# Minibinder design against a Paenibacillus DUF7352 domain-containing protein

The target is a DUF7352 domain-containing protein from Paenibacillus.

Target sequence: MQTIHKFKLDDEREMIRLPLGARVLSAKVQRGRAVVYALVDTAITETEDYEFVTVSTGEDAEVYADGIVNYTFLDTLLFGDNHAFISHIFYRKFWKVVNP

Starting binder sequence: NKKARKKELRKEIKETKQKMKDYVKSYDADLKEASAEKAKVEAEAKAAGGKNPKEMKKKKRKVRNMFFRYRNRFMFQMSMAGGKLLDLKEELAQ

Computed backbone of the complex, before any changes:
């Protein structure tokens, strides 16, 4: 069954495990906290890592290891009353090299 | 089990509070750095006596952008940690 799950973020740069084949949909601010919504298949138990990074307006986005060009834009996050500060969330699927 | 989960929650609450304290310390250091740069640029502008107005305007804008970036990063960090703290405290109360 495919359904939408919510994943809460803790930091400006973070790895989240999502079920294999998940589709990242959007991000929102809820109660001061960034959350990510993804379409998942509940029958899938295998996971893969997604890296989420949040870049504030005016910050140098090239400070990340691979540069922002290697990420997909997801959403703009509006924080605080009257949306007084704004951040932009990006993501990529993270590939790990596993050696036997 | 409920007992093990409550112990974990109390630990996460303590860690989140410590992270917020560390964010405040980091922001204080950032503000000191930006203030020192502001004072340096103001001294350069005084020494120039109105000469090189385009270069001085550029340097003043760079300093303003430092304050803006540091404030925005701090506000983001505190919002995320505060929201997590709220969530943890609500779960502990259940």
């Amino acid at each position: 069954m495919q359904t939408i799950h919510k994943f809460k973020l803790d930091d400006e740069r973070e790895m989240i495990r999502l079920p294999l084949g998940a589709r990242v949909l959007s991000a929102k601010v809820q109660r001061g906290r960034a959350v990510v919504y993804a379409l998942v298949d509940t029958a899938i138990t295998e996971t893969e890592d997604y890296e989420f990074v949040t870049v504030s307006t005016g910050e140098d986005a090239e400070v990340y290891a691979d540069g922002i060009v290697n990420y997909t834009f997801l959403d703009t996050l509006l924080f605080g009353d009257n949306h007084a500060f704004i951040s932009h969330i990006f993501y990529r699927k993270f590939w790990k090299v596993v050696n036997p | 089990n409920k007992k093990a989960r409550k112990k974990e929650l109390r630990k996460e609450i303590k860690e989140t509070k410590q992270k917020m304290k560390d964010y405040v310390k980091s922001y204080d250091a950032d503000l000191k750095e930006a203030s020192a740069e502001k004072a340096k640029v103001e001294a350069e502008a005084k020494a120039a006596g109105g000469k090189n107005p385009k270069e001085m305007k550029k340097k003043k804008r760079k300093v303003r952008n430092m304050f803006f970036r540091y404030r925005n990063r701090f506000m983001f960090q505190m919002s995320m940690a505060g929201g997590k703290l709220l969530d943890l405290k609500e779960e502990l109360a259940q």

All structures and binding outcomes here are predictions from a modeled interface, not measurements.

1. Phe68Met with Asp87Asn, both on the binder's second helix, is predicted to be neutral. Position 68 moves from target Thr57 to Gly58 and Glu59. Asn87 still touches target Arg31 but lacks the aspartate's salt bridges to Lys8, Arg31 and Arg33. A new bridge from binder Arg69 to target Glu59 may compensate. The starting design remains the baseline.

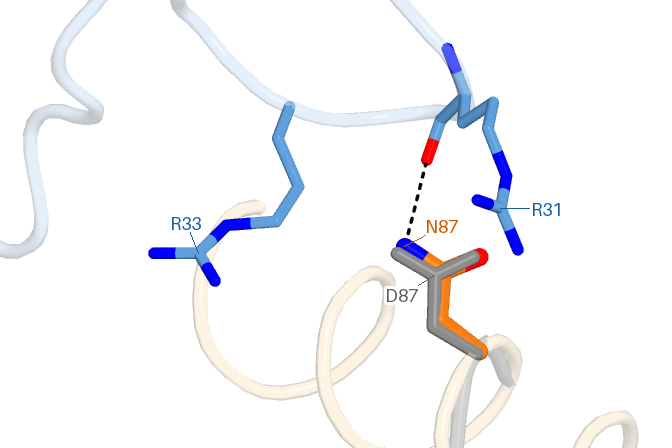
Asp87Asn near target Arg31 and Arg33, with the old side chain gray, the new one orange and target residues blue. Each close-up shows one of several predicted models, with close polar atoms joined by dashes; the text goes by what most predictions agree on, which may be fewer bonds.

2. Phe76Leu with Gln77Met ranks about level with the baseline and is not kept. Leu76 retains the ring's contacts with target Glu12, Thr54 and Phe79 and adds Phe85, while Met77 lies against target Asp11 and Glu12. Position 76 apparently need not be aromatic.

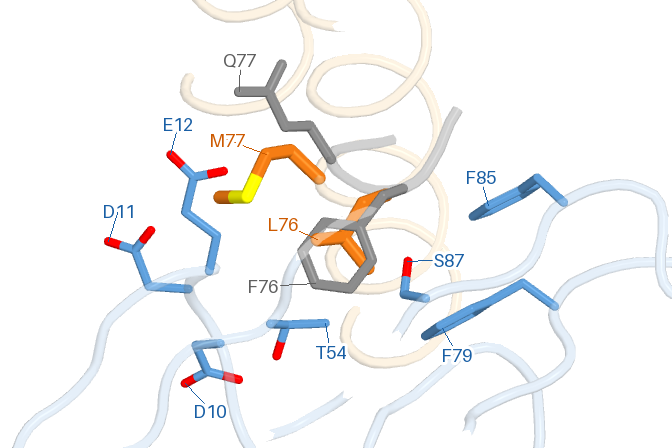
Phe76Leu and Gln77Met among target Asp11, Glu12, Thr54, Phe79 and Phe85.

3. Asn72Phe with Lys84Tyr ranks far worse, and the binder cannot be placed reliably. In the baseline, Asn72 grazes target Ser56, Thr57 and Phe85, and Lys84 forms a salt bridge with target Asp10. Crowding at 72 or the lost charge at 84 could be responsible.

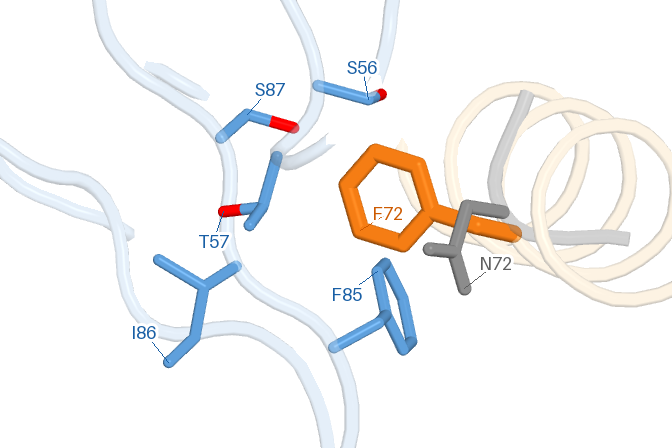
Asn72Phe overlaid on the baseline pose, near target Ser56, Thr57 and Phe85.

4. With Lys19Asn, Arg69Tyr and Lys84Tyr, computed binding goes down sharply. No dependable pose emerges. Each mutation removes a positive charge facing a target acid: Lys19, on the first helix, pairs with Asp11, Arg69 touches Glu59, and Lys84 pairs with Asp10. Poorer charge matching is a plausible cause.

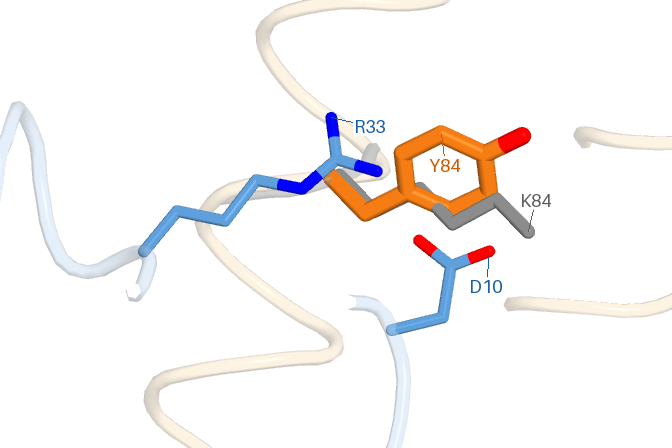
Lys84Tyr overlaid on the baseline pose, beside target Asp10 and Arg33.

5. Asn72Thr with Glu90Phe ranks better and becomes the baseline. Where the asparagine makes only slight contact, Thr72 hydrogen-bonds to target Ser56 and Glu59, suggesting that a compact hydroxyl side chain suits this polar patch. Phe90 gives up a salt bridge to target Arg31, so Thr72 looks the likelier contributor, though neither is tested alone.

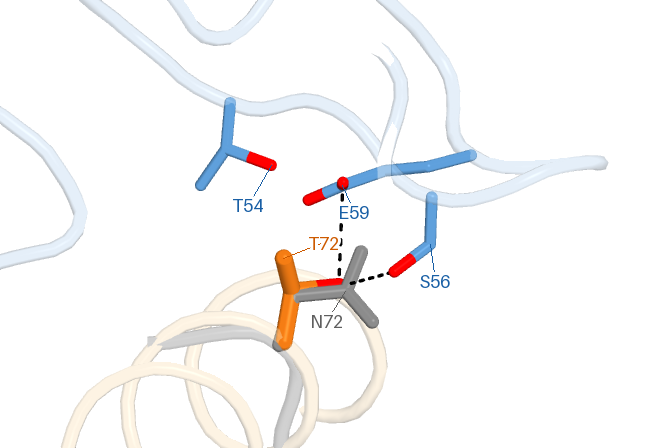
Asn72Thr with target Thr54, Ser56 and Glu59.

6. The predicted effect of Arg64Leu with Lys84Asp is negative. Asp84 turns the lysine's contact with target Arg33 into a salt bridge, but Leu64 loses the arginine's hydrogen bond to the target Gly58 backbone. Binder Asn65 also releases target Asp60, and these losses may outweigh the new pair.

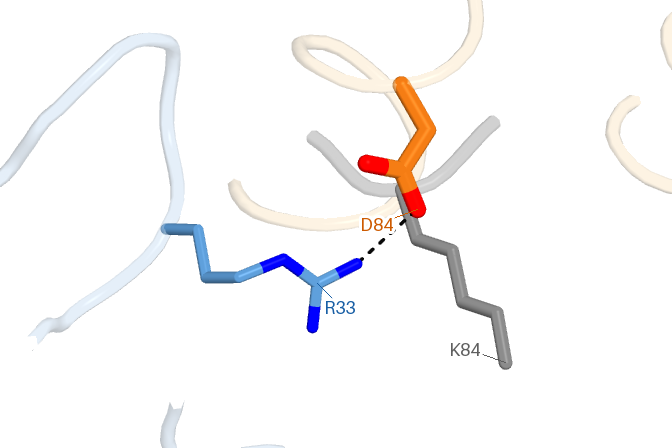
Lys84Asp beside target Arg33.

7. The variant combining Phe68His, Met75Trp and Lys84Asp is inferior by the score. His68 keeps target Glu59 but loses Ser56 and Gly58, while Trp75 meets target Phe85 as the methionine does. Asp84 bridges to target Lys8 and Arg33, again without a net gain, perhaps because the target's acidic Asp10 is also nearby.

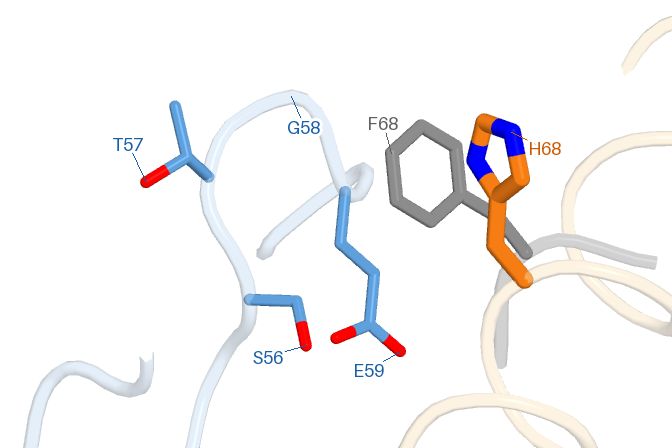
Phe68His alongside target Ser56, Thr57, Gly58 and Glu59.

8. Phe76Asn with Gly83Lys is predicted to be strongly deleterious, leaving the pose uncertain. Binder Phe76 sits among target Leu9, Ala34, Phe79, Phe85 and Ile89, hydrophobic neighbors that probably suit a small amide poorly. Lys83 would also bring positive charge near target Arg31 and Arg33.

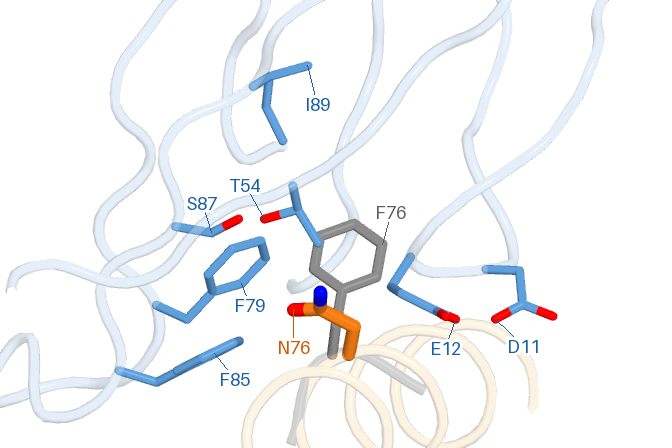
Phe76Asn overlaid on the baseline pose, among target Thr54, Phe79, Phe85 and Ile89.

9. Together, Phe68Tyr, Arg73Tyr and Lys84Thr rank far worse. In the baseline, Phe68 rests on the target's Ser56 to Glu59 stretch, Arg73 on target Glu12 and Lys84 on target Arg33. Losing positive charge near the acidic loop may hurt, but there is no trustworthy pose to show why.

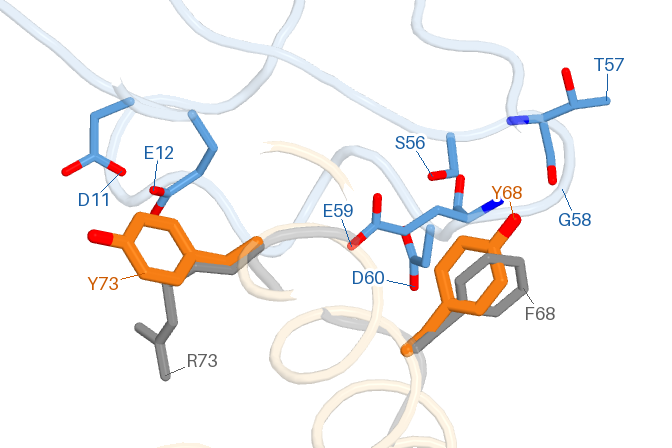
Phe68Tyr and Arg73Tyr overlaid on the baseline pose, near target Glu12, Ser56, Gly58 and Glu59.

10. Phe76Tyr with Ser79Glu sends computed binding steeply down, and the new contacts cannot be assigned with confidence. Tyr76 adds a hydroxyl in largely nonpolar surroundings. Glu79 puts a longer, charged side chain where serine skims target Gly32, Phe79 and Phe85. Either group could be costly to bury.

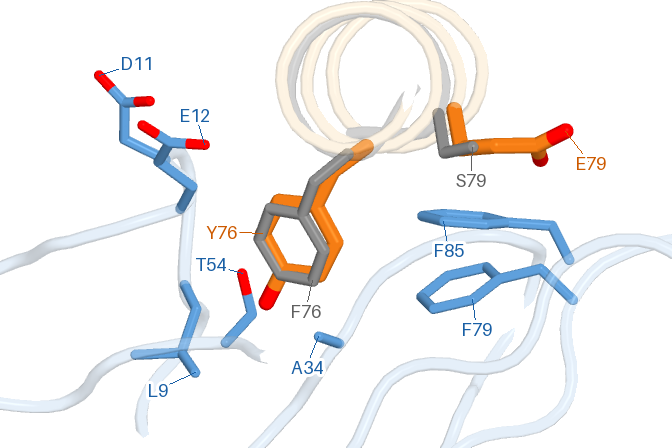
Phe76Tyr and Ser79Glu with target Leu9, Ala34, Phe79 and Phe85.

11. Thr72Lys with Phe76Lys has a strongly negative predicted effect and no well-defined binding mode. It removes both the hydroxyl that bonds to target Ser56 and Glu59 and the ring that fills the hydrophobic patch. Extra positive charge seems to be no substitute for either.

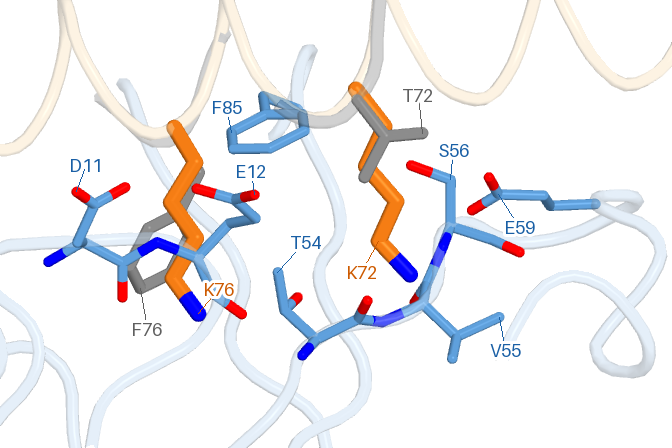
Thr72Lys and Phe76Lys overlaid on the baseline pose, near target Glu12, Ser56, Glu59 and Phe85.

12. With Phe76His, Met80His and Lys84Arg, the variant is far inferior by the score, and its placement is unresolved. Binder Met80 normally nestles against target Leu9, Ala34 and Phe79, one helical turn from position 76. Arg84 preserves the charge, so the more polar histidines are the likelier cause.

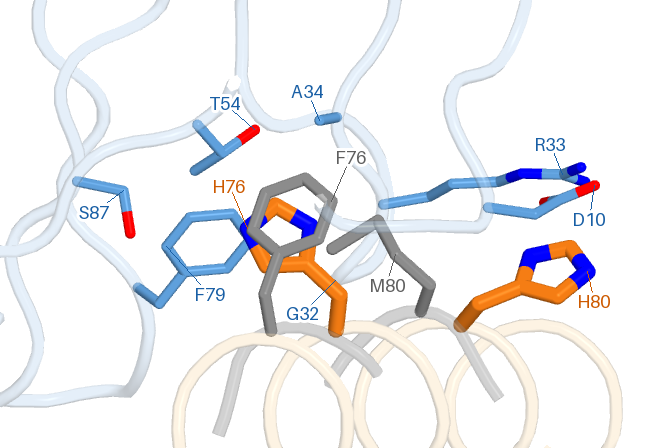
Phe76His and Met80His with target Asp10, Arg33, Ala34, Thr54 and Phe79.

13. Phe68Arg with Arg69Val is predicted to be beneficial, and both are carried forward. Arg68 trades the ring's packing for a hydrogen bond to the target Thr57 backbone. Val69 touches target Glu59 without the former salt bridge and hydrogen bonds. The pose shifts, and binder Lys19 engages target Asp11 and the Asp10 backbone, so the gain may come from reseating the whole binder.

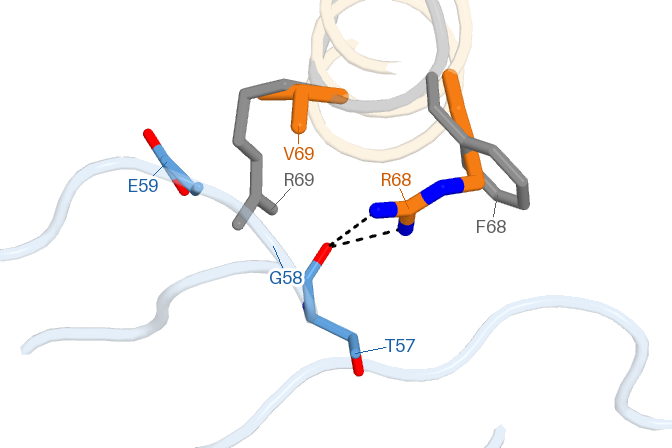
Phe68Arg and Arg69Val beside target Thr57, Gly58 and Glu59.

14. Arg68Ala, Met75Gly and Phe76Trp together rank far worse. Trp76 reaches more of the patch than phenylalanine and hydrogen-bonds to target Ser87. However, Ala68 loses the bond to target Thr57, Gly75 nearly leaves target Phe85, and binder Lys19 loses its bonds as the pose moves. Glycine may also destabilize the helix.

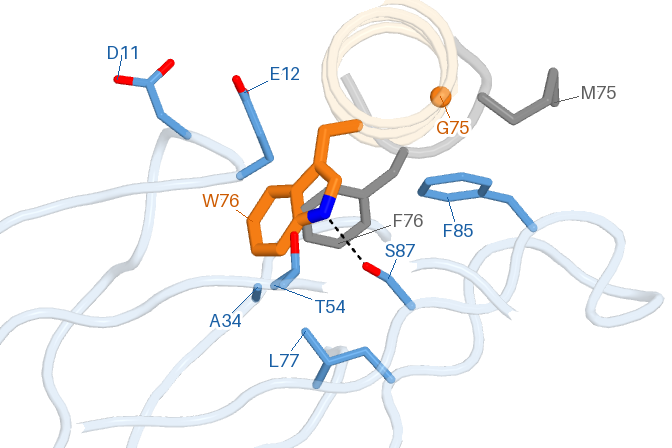
Met75Gly and Phe76Trp among target Ala34, Thr54, Leu77, Phe85 and Ser87.

15. For Phe76His with Met80Phe, computed binding drops a long way. His76 hydrogen-bonds to target Thr54 and Ser87 but leaves Ala34, Leu77 and Phe79. Phe80 keeps most of the methionine's neighbors and extends to target Thr54 and Phe79. The polar bonds may not repay the lost packing at 76, or the rigid ring may fit poorly at 80.

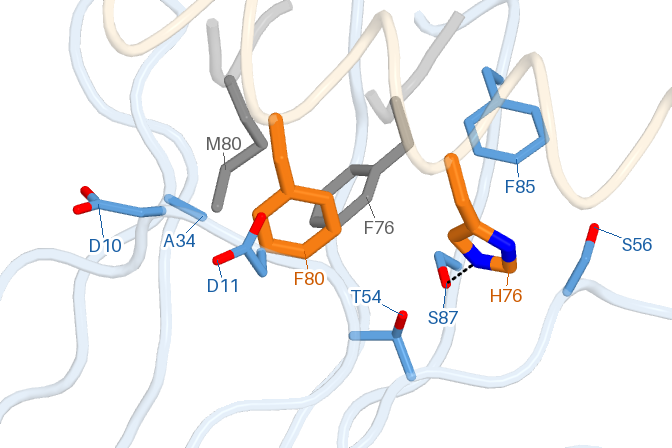
Phe76His and Met80Phe with target Asp10, Ala34, Thr54, Phe85 and Ser87.

16. With Asp22Asn, Asp28Tyr and Phe76Ile, computed binding goes up, giving a new baseline. Ile76 exchanges the ring's wider contacts for target Phe79 and Phe85, while binder Met80 gains target Phe79 and binder Arg73 bonds to target Tyr64. Positions 22 and 28, on the first helix, make no lasting target contact before or after. Better hydrophobic fit and less negative charge could both contribute.

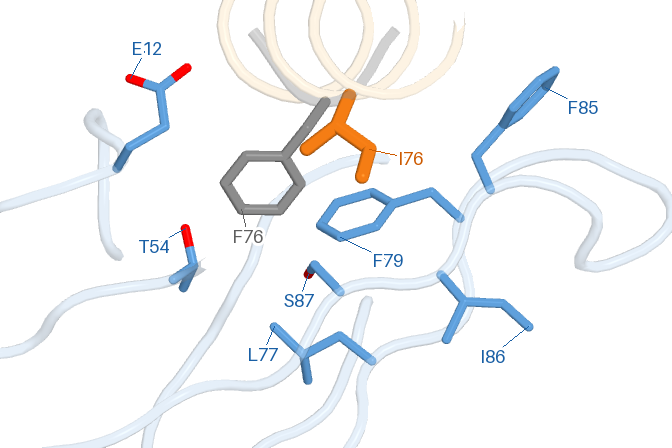
Phe76Ile among target Thr54, Leu77, Phe79 and Phe85.

17. Lys19Arg with Lys84Phe is predicted to be highly deleterious. Arg19 keeps the hydrogen bond to the target Asp10 backbone but loses the salt bridge to Asp11. Phe84 still touches target Asp10 and Arg33 but cannot form an ion pair. Contact alone appears insufficient at this acidic loop.

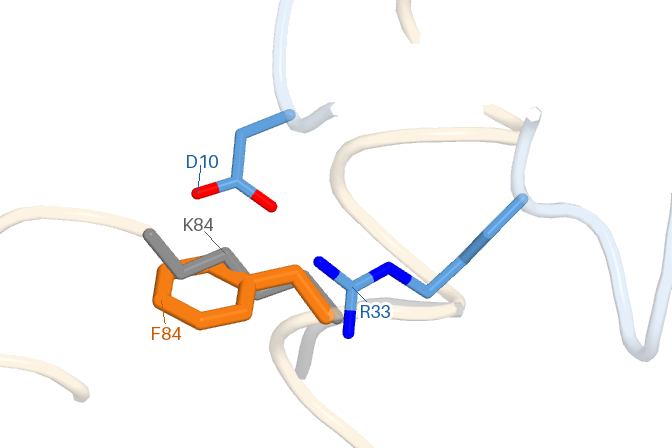
Lys84Phe beside target Asp10 and Arg33.

18. The combination of Ile76Val, Gly83Glu and Asp87Trp ranks far worse. The shorter Val76 keeps target Phe79 but loses Phe85, and Trp87 forfeits salt bridges to target Lys8 and Arg33. Glu83 presses against target Arg31, Gly32 and Arg33, where glycine leaves room. That bulk may explain why binder Met80 loses target Leu9, Asp10 and its backbone bond to Gly32.

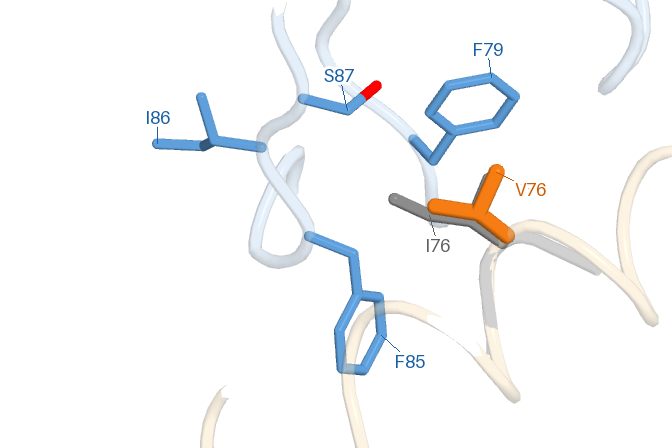
Ile76Val with target Phe79, Phe85, Ile86 and Ser87.

The best design is variant 16, which ranks far better than the start and has a confidently predicted interface. It carries Asp22Asn, Asp28Tyr, Phe68Arg, Arg69Val, Asn72Thr, Phe76Ile and Glu90Phe.

Final binder sequence: NKKARKKELRKEIKETKQKMKNYVKSYYADLKEASAEKAKVEAEAKAAGGKNPKEMKKKKRKVRNMFRVYRTRFMIQMSMAGGKLLDLKFELAQ

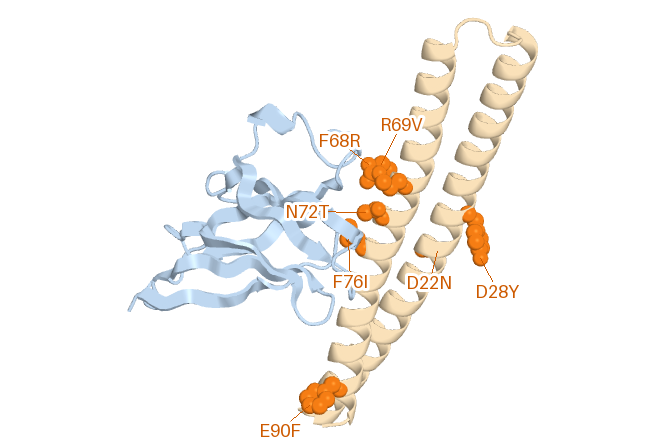
The final complex, with the target pale blue, the binder pale orange and side chains that differ from the start as orange spheres.

The predictions favor a helix with a hydrophobic center: binder Met75 on target Phe85, Ile76 on target Phe79 and Phe85, and Met80 against target Leu9, Ala34 and Phe79. Isoleucine, leucine and phenylalanine are all accommodated at 76.

Around that center they favor matched charges, with binder Lys19 facing target Asp11, Lys84 facing target Asp10, and Arg73 facing target Glu59. Binder Asp87 pairs with target Lys8 and Arg33, although asparagine is tolerated in one variant. Near the target's Ser56 to Glu59 stretch, the preferred binder residues are a backbone-bonding Arg68 and compact Val69 and Thr72, the last ending up against target Phe85.

Every variant changes several residues, so these preferences are inferences. With that limit, the predictions argue against replacing binder Lys84 or Met80, putting polar or charged groups at 76, moving to tryptophan or valine there, placing glycine at 75, or adding large side chains at 72, 79 or 83.